Changing a nanobody's grip on acetolactate synthase, one mutant at a time

The target is bacterial acetolactate synthase, an enzyme that catalyses an early step in making branched-chain amino acids; the sequence here may be only one domain of it. The binder is a nanobody of 115 residues. Numbers count straight along each chain as shown, not by an antibody numbering scheme.

Target sequence: MNPHTLAQPAFAQHTLHIHAQPRPEVMERVLRVVRHRGFNLCALNMEQDCQQLRITVTVESVRPIQQLWSQLVKLVDVSRVDALEQQPRIRA

Starting nanobody: EVQLVESGGGLVQAGESLRLSCAASGSVGIIAEWGWYRQPPGKQREGVAAIYFNGATEYAESVKGRFAISKANAKNTVYLQMNSLRPEDTAVYYCKVKQFRGSYWGQGTQVTVSS

Backbone model:
């Protein structure tokens, strides 16, 4: 299709790296926040050891990713949420 | 823009305590992480302590049990209580703030621990 059919806002994909306590319910709370804030889940990875849970979520929405970030940083068992750059055109 | 002002550094003898403060001002939104870092003479800057929005803390192994990080959200201020100081704790201590996509550093405060 020609570029002009893309007049509607393009959804940006965002990747968040979440560092959390390795408690069973943390993943469920993270996913619930993603859903409740109106973000579509595109990819999910989880790595856990006895000291830390690391969750990588890739999401998309018309909503600003800062809205999701701000809610995730407030979760009790979440210590850090790092926002990676949105889909950049860095190699033009 | 966020400006950070550290205070509380000085010269103390081994075994004594100091309390560092770092106040944030300017466009202070959600601060996801406060950090204390230090640069010993002739060495690279290293992490000392961090406190996250939810109050969780992390410490370098060399300071665990001796240092305590805390924050006062109403004052946009982070503290570092340094107990049982050793000569190897001598360094310039820096405050760092991390927000959504930005990080800001203070100018540092000197801590000198004599034997």
């Amino acid at each position: 299709m020609n570029p002009h059919t893309l007049a509607q806002p393009a959804f940006a994909q965002h990747t968040l790296h979440i560092h959390a306590q390795p408690r069973p319910e943390v993943m469920e709370r993270v996913l619930r926040v993603v859903r409740h804030r109106g973000f579509n889940l595109c990819a999910l990875n989880m790595e856990q050891d006895c000291q830390q849970l690391r969750i990588t979520v890739t999401v998309e929405s018309v909503r600003p990713i800062q809205q999701l970030w701000s809610q995730l940083v407030k979760l009790v068992d979440v210590s850090r949420v790092d926002a990676l750059e949105q889909q950049p055109r860095i190699r033009a | 823009e966020v400006q950070l002002v550290e205070s509380g550094g000085g010269l103390v003898q081994a075994g004594e305590s100091l309390r560092l403060s770092c106040a944030a001002s300017g466009s202070v939104g959600i601060i996801a992480e406060w950090g204390w870092y230090r640069q010993p003479p002739g060495k690279q800057r290293e992490g000392v302590a961090a406190i996250y929005f939810n109050g969780a803390t992390e410490y370098a192994e060399s300071v665990k049990g001796r240092f305590a990080i805390s924050k006062a959200n109403a004052k946009n201020t982070v503290y570092l209580q340094m107990n049982s100081l050793r000569p190897e704790d001598t360094a310039v201590y820096y405050c760092k703030v991390k927000q959504f996509r930005g990080s800001y550093w203070g100018q540092g405060t000197q801590v000198t621990v004599s034997s």

Every structure here is a computed model, and whether a mutant binds better, worse or the same is also a computed judgement, not a measurement.

The site on the target combines a helix, which offers I65, Q66, W69, S70, V73 and K74, with a neighbouring strand carrying S79, R80, D82 and A83. Loop residues Q21, L75, D77 and V78 lie nearby. It is therefore part greasy, part charged, with some exposed backbone.

The nanobody meets it with three loops. In CDR1, I30 touches the target's W69 and S70, and A32 touches W69. In CDR2, Y52 lies against S79 and R80, F53 covers V73 and K74, and the side chain of N54 hydrogen-bonds to the backbone of V76 and V78. In CDR3, F100 nestles among I65, Q66, W69 and A83, K98 pairs with D82 despite having R80 close by, and the side chain of R101 hydrogen-bonds to the backbone of L84.

Each mutant below is built on the best design so far. Its changes are kept only if it outdoes that design; otherwise the next mutant starts from the same place.

What happens if the binder's CDR1 loses a negative charge while CDR3 gains a positive one, through E33→A and Q99→R? The mutant is less likely to bind, by the model, so neither change is kept. Before, E33 only grazes the target's R80, and Q99 only grazes W69. Afterwards the model settles on no clear placement. One possible reason is charge: E33 is a negative group near a positive one, and alanine gives that up.

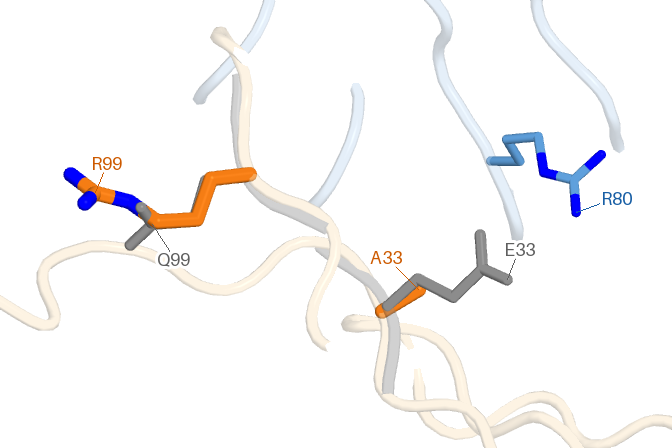
E33→A and Q99→R laid onto the earlier design's pose, near the target's R80; the old side chains are gray, the new ones orange and the target's residues blue. Only one of the repeated predictions is pictured each time, with dashes for its possible hydrogen bonds; some don't hold up in repeat predictions, and the text doesn't count them.

Could two leucines serve in place of an aromatic and a charged residue, with F53→L in CDR2 and R101→L in CDR3? By the model, this mutant too is less likely to bind, and the starting design stands. F53 had covered the target's V73 and K74, while R101 had reached the backbone of L84. Leucine is still greasy at 53, but at 101 it cannot hydrogen-bond through its side chain, which may be part of the cost.

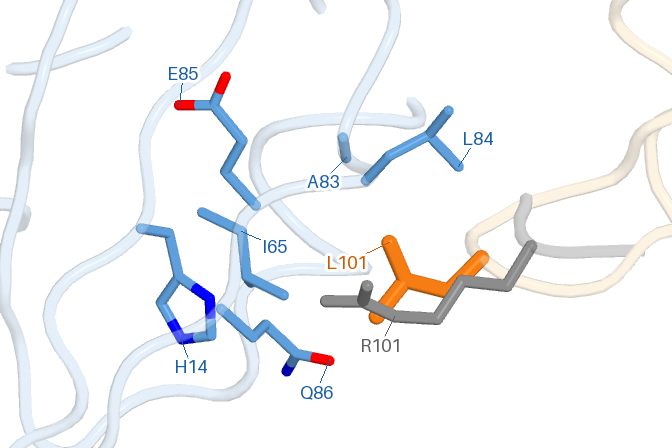
R101→L beside the target's I65, A83, L84 and E85.

What if the shapes shift only a little: F53→I, E58→D and F100→Y? Binding becomes less likely, the model says, and all three changes are dropped. E58 had no steady contact to lose. F100, however, sat among the target's I65, Q66, W69 and A83, and tyrosine brings a polar hydroxyl into that largely greasy setting. That is a plausible reason, though the three changes cannot be separated.

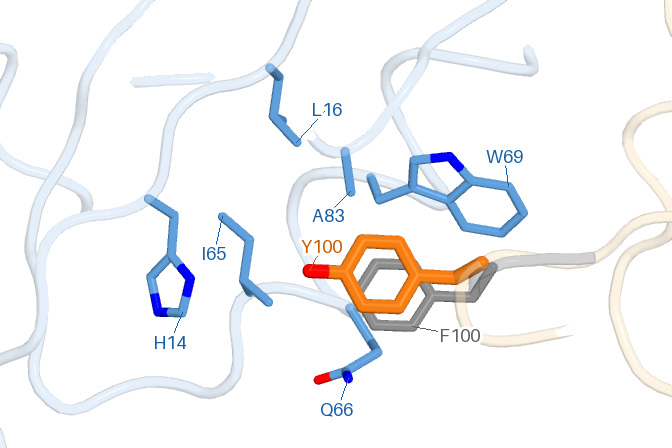
F100→Y beside the target's I65, Q66, W69 and A83.

Now take two neighbours in CDR2 and swap their characters: Y52→K and N54→L. Is the mutant a better partner? No: the model rates it less likely to bind. Y52 had rested on the target's S79 and R80, and N54 had bonded to the backbone of V76 and V78. Lysine would bring positive charge towards the positive R80, and leucine has no polar group for the backbone; either could hurt.

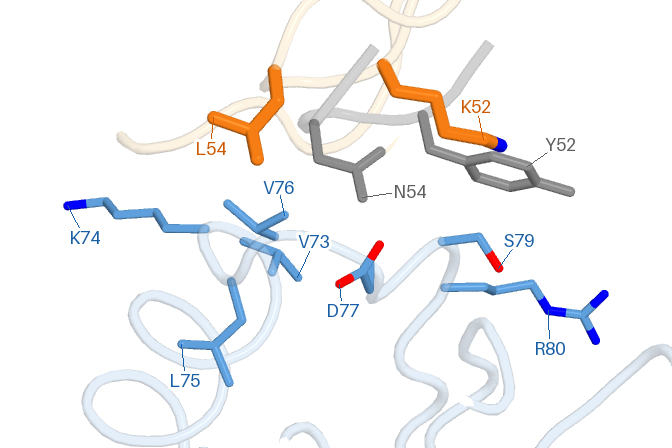
Y52→K and N54→L beside the target's V76, S79 and R80.

Does more grease help if it is spread over all three loops, with A32→F, F53→I and K98→L? The best design so far survives this challenge as well, since the mutant is less likely to bind, by the model. A32 had made a small contact with the target's W69, F53 had covered V73 and K74, and K98 had paired with D82. Leucine carries no charge, so the loss of that pairing is a reasonable suspect, but not a proven one.

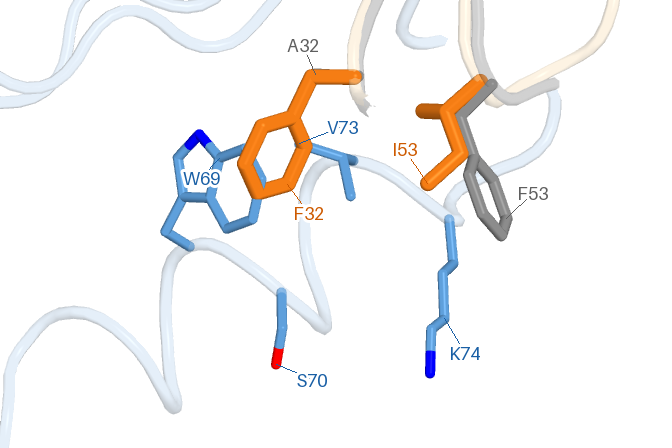
A32→F and F53→I laid onto the earlier design's pose, near the target's W69, V73 and K74.

What if two aromatic residues shrink to small polar ones, Y52→T and F100→S? In the model's judgement the mutant is less likely to bind, and both aromatics stay. Y52 had lain on the target's S79 and R80, and F100 had filled a space lined by I65, Q66, W69 and A83. Threonine and serine are much smaller, so they probably cover less of those surfaces.

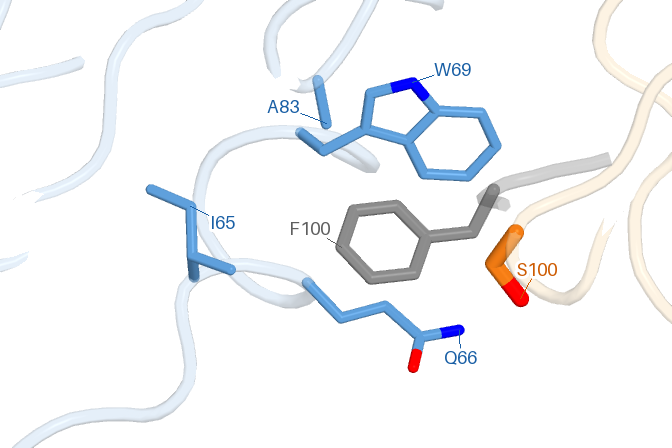
F100→S laid onto the earlier design's pose, near the target's I65, Q66, W69 and A83.

Suppose a positive charge moves into CDR2 as another leaves CDR3: F53→R with R101→L. Does the exchange pay? It does not, as the model sees it; binding is less likely and nothing is carried forward. F53 had sat over the target's V73 and K74. Arginine there would face the like charge of K74, a likely drawback, while leucine at 101 again lacks the polar group that had reached the backbone of L84.

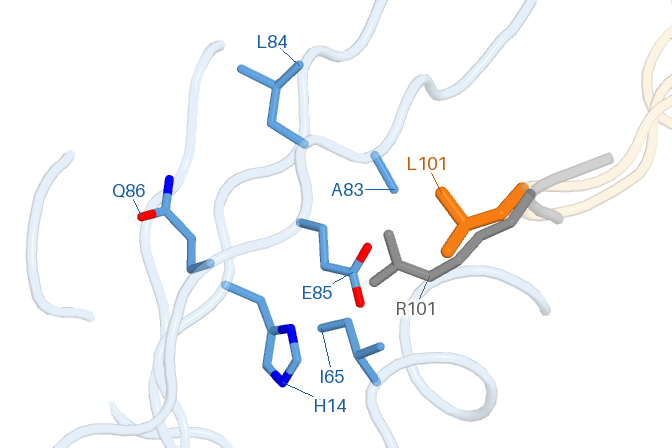
R101→L beside the target's I65, A83, L84 and E85.

How does the interface take a bulky aromatic at one end and smaller polar residues at the other, with N54→W, Q99→D and R101→T? Poorly: this mutant is less likely to bind, by the model. N54 and R101 had each hydrogen-bonded to target backbone, at V76 and V78 and at L84, while Q99 had only brushed W69. Tryptophan is far larger than asparagine, so it may not fit where N54 sat. The model offers no clear new pose to check this against.

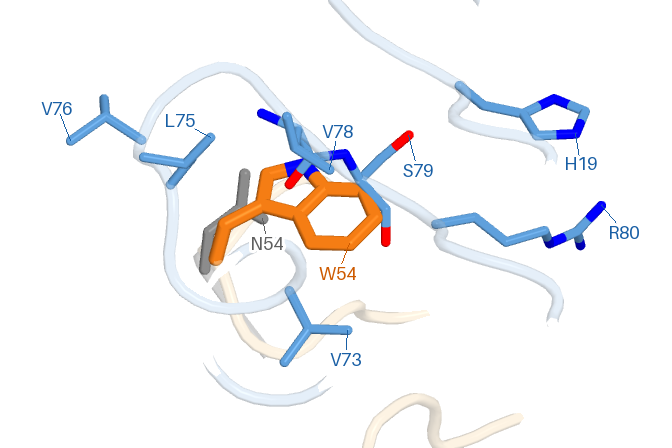
N54→W laid onto the earlier design's pose, near the target's V76, V78 and S79.

Could three changes together reshape the grip: Y52→N, F100→L and R101→L? The mutant comes out less likely to bind, the model reports, and the starting residues remain. Two aromatics are gone, one from beside the target's S79 and R80, the other from among I65, Q66, W69 and A83. The bond from R101 to the backbone of L84 cannot be remade by leucine. Losing aromatic surface may matter, but the trio hides each share.

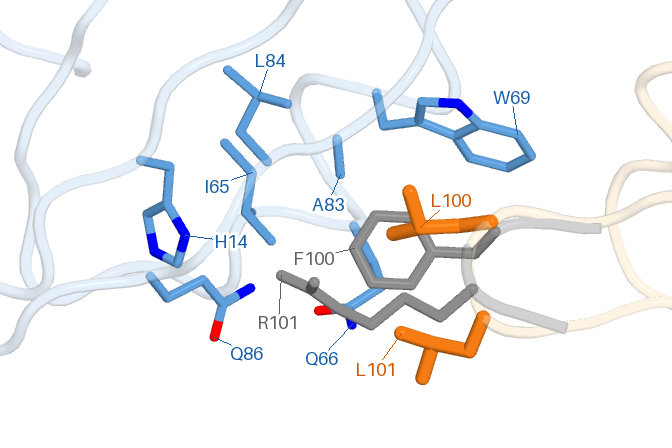
F100→L and R101→L beside the target's I65, W69, A83 and L84.

Is greasiness alone enough, then? F53→L and F100→I keep both side chains hydrophobic and remove only the rings. By the model the answer is again a mutant less likely to bind. F53 had covered V73 and K74 on the target, and F100 had touched I65, Q66, W69 and A83. Since hydrophobicity is largely preserved, the flat aromatic shape may be what is missed at one or both positions.

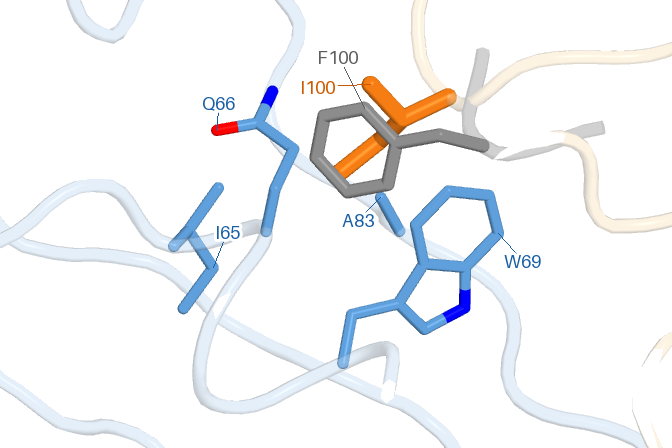
F100→I beside the target's I65, Q66, W69 and A83.

What do two modest changes in CDR2 do, N54→S and A56→V? This mutant is far more likely to bind, by the model, and becomes the best design so far, so S54 and V56 are carried forward. S54 keeps a side-chain hydrogen bond to the backbone of V78 but drops the one to V76. V56 now touches the target's Q21, D77 and S79, where A56 had no steady contact. The bond from R101 to L84 disappears, yet the mutant still comes out ahead. Valine's extra greasy bulk probably helps, though the two changes arrive together.

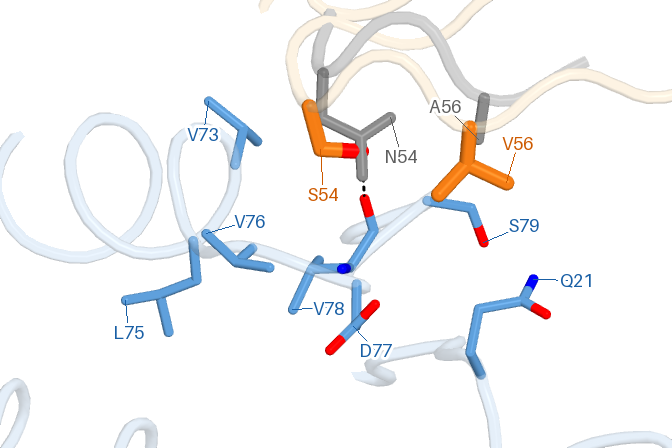
N54→S and A56→V beside the target's Q21, D77, V78 and S79.

With that design in hand, what if V56→A restores the original residue while F53→S trims its neighbour? The mutant is far less likely to bind, the model finds, so F53 and V56 stay. A56 again has no steady contact, losing Q21, D77 and S79. S53 still touches the target's V73 but no longer K74. Both new side chains are smaller, and less contact surface is the likely reason.

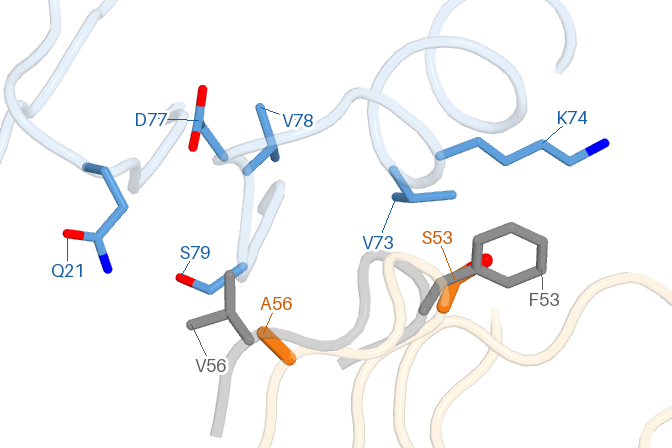
F53→S and V56→A beside the target's Q21, V73, K74 and D77.

If valine fits at 56, would something longer do as well? Try V56→M together with F100→Y. By the model, this mutant is far less likely to bind. V56 had touched Q21, D77 and S79, and F100 had rested on I65, Q66 and W69. Methionine is longer and more flexible, and tyrosine adds a polar group; either might disturb the fit, and no settled pose shows which.

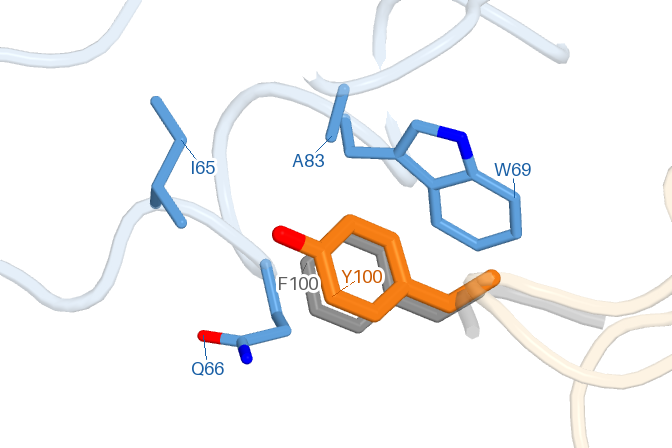
F100→Y beside the target's I65, Q66, W69 and A83.

What if position 56 has no side chain at all, V56→G, while Q99→E adds a negative charge in CDR3? The mutant is less likely to bind, by the model, and V56 holds its place. Glycine makes no steady contact where valine had met the target's Q21, D77 and S79. E99 merely skims W69, just as Q99 did. The lost contacts at 56 are thus the more visible explanation.

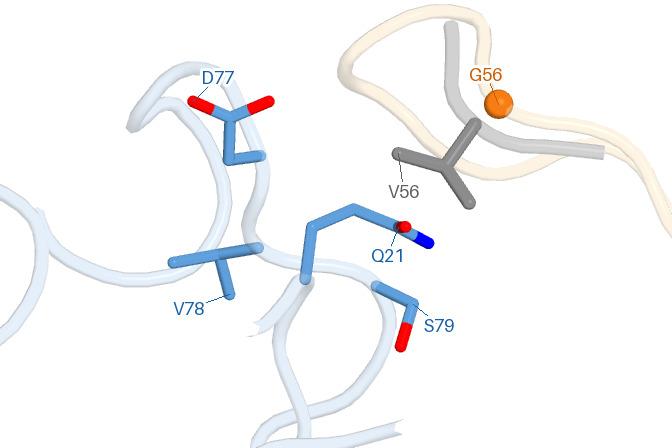
V56→G beside the target's Q21, D77, V78 and S79.

Can greasy side chains replace polar ones at S54→I and Q99→L? The model calls this mutant far less likely to bind, and both changes are discarded. S54 had bonded to the backbone of the target's V78, which isoleucine's side chain cannot do. Q99 had only a faint contact with W69, so position 54 looks the likelier source of trouble, without being isolated.

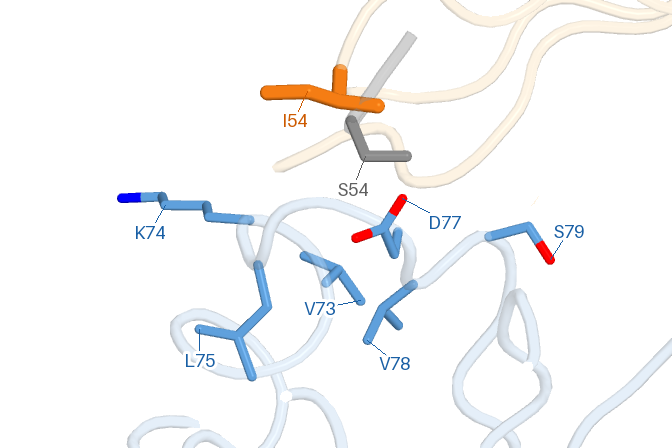
S54→I beside the target's V73, D77, V78 and S79.

Does S54→I fare differently when its companion is F100→L? Not by the model: the mutant is far less likely to bind. The side-chain bond from S54 to V78 is again beyond isoleucine, and leucine replaces the ring that had touched I65, Q66 and W69. Loss of polarity at one site and aromaticity at the other could both contribute.

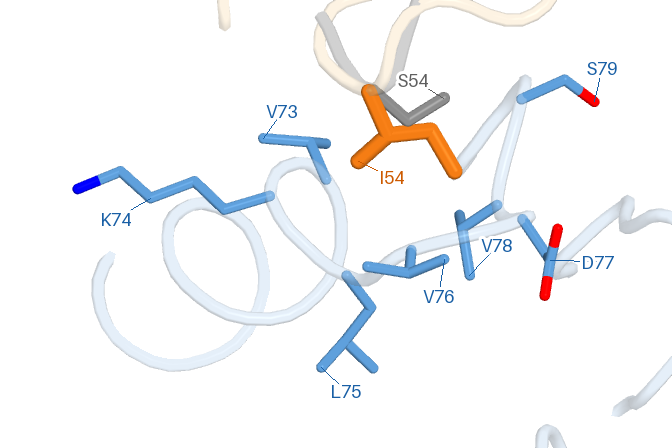
S54→I laid onto the earlier design's pose, near the target's V73, V76, V78 and S79.

Finally, what comes of touching all three loops at once with A32→G, F53→N and K98→R? This mutant is more likely to bind, by the model, and its three changes are kept. G32 now only skims the target's W69, and N53 touches V73 but not K74. R98 keeps the salt bridge with D82 and also lies against R80, despite their like charges. Elsewhere, S54 gains a backbone-to-backbone hydrogen bond with V73, while V56 loses S79. Arginine's larger charged group may explain part of the gain, but the three changes are not separated.

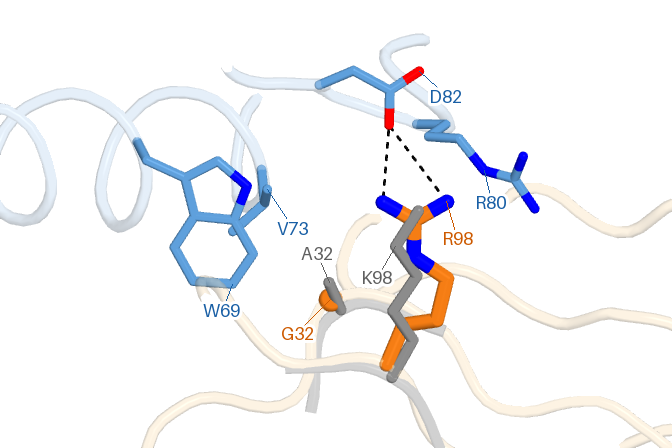
A32→G and K98→R beside the target's W69, V73, R80 and D82.

That last mutant is the best design overall, and by the model it is far more likely to bind than the starting one. It carries S54, V56, G32, N53 and R98. Its predicted interface is held with only moderate confidence.

Final nanobody: EVQLVESGGGLVQAGESLRLSCAASGSVGIIGEWGWYRQPPGKQREGVAAIYNSGVTEYAESVKGRFAISKANAKNTVYLQMNSLRPEDTAVYYCKVRQFRGSYWGQGTQVTVSS

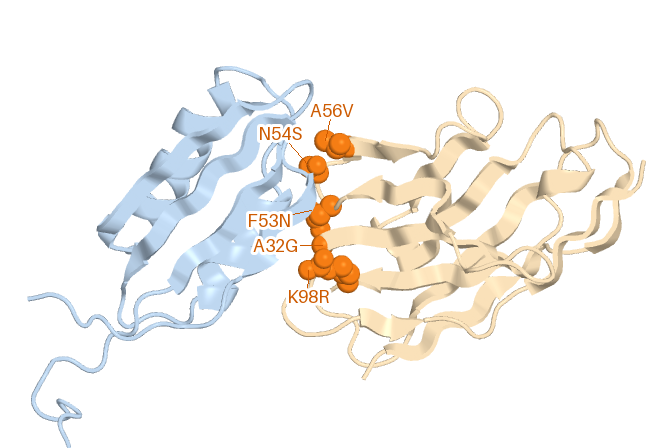
The whole final complex, with the target pale blue, the binder pale orange and the side chains that differ from the start shown as orange spheres.

So what does this target want from a binder, as far as the predictions go? In CDR3, they favor an aromatic, phenylalanine, at 100, set against the target's I65, Q66, W69 and A83. Tyrosine, serine, leucine and isoleucine all appear there only in weaker mutants, though always with other changes. At 98 they favor a positive charge to pair with D82. Arginine appears in the best design, and leucine only in a weaker one.

In CDR2, the predictions favor a small polar residue at 54 that can bond to the target's backbone, and they give no support to leucine, isoleucine or tryptophan there. At 56, valine is the choice: alanine and glycine lose its contacts, and methionine does no better in its one, paired test. Tyrosine at 52 is worth keeping beside S79 and R80, since lysine, threonine and asparagine all come with weaker predictions. Position 53 is less clear. Phenylalanine serves well and asparagine sits in the best design, while leucine, isoleucine, arginine and serine appear only in mutants that fall short.

In CDR1, a small residue at 32 is enough, and E33 is worth keeping, since it forms a salt bridge with R80 in the final model. R101 is harder to judge: replacing it always accompanies a weaker prediction, yet its bond to L84 is already gone when the design first improves. The broad advice is to match each patch in kind: an aromatic for the greasy helix face, charge for D82 and R80, and small polar groups for exposed backbone. Avoid putting bulky or greasy side chains where a hydrogen bond is being made.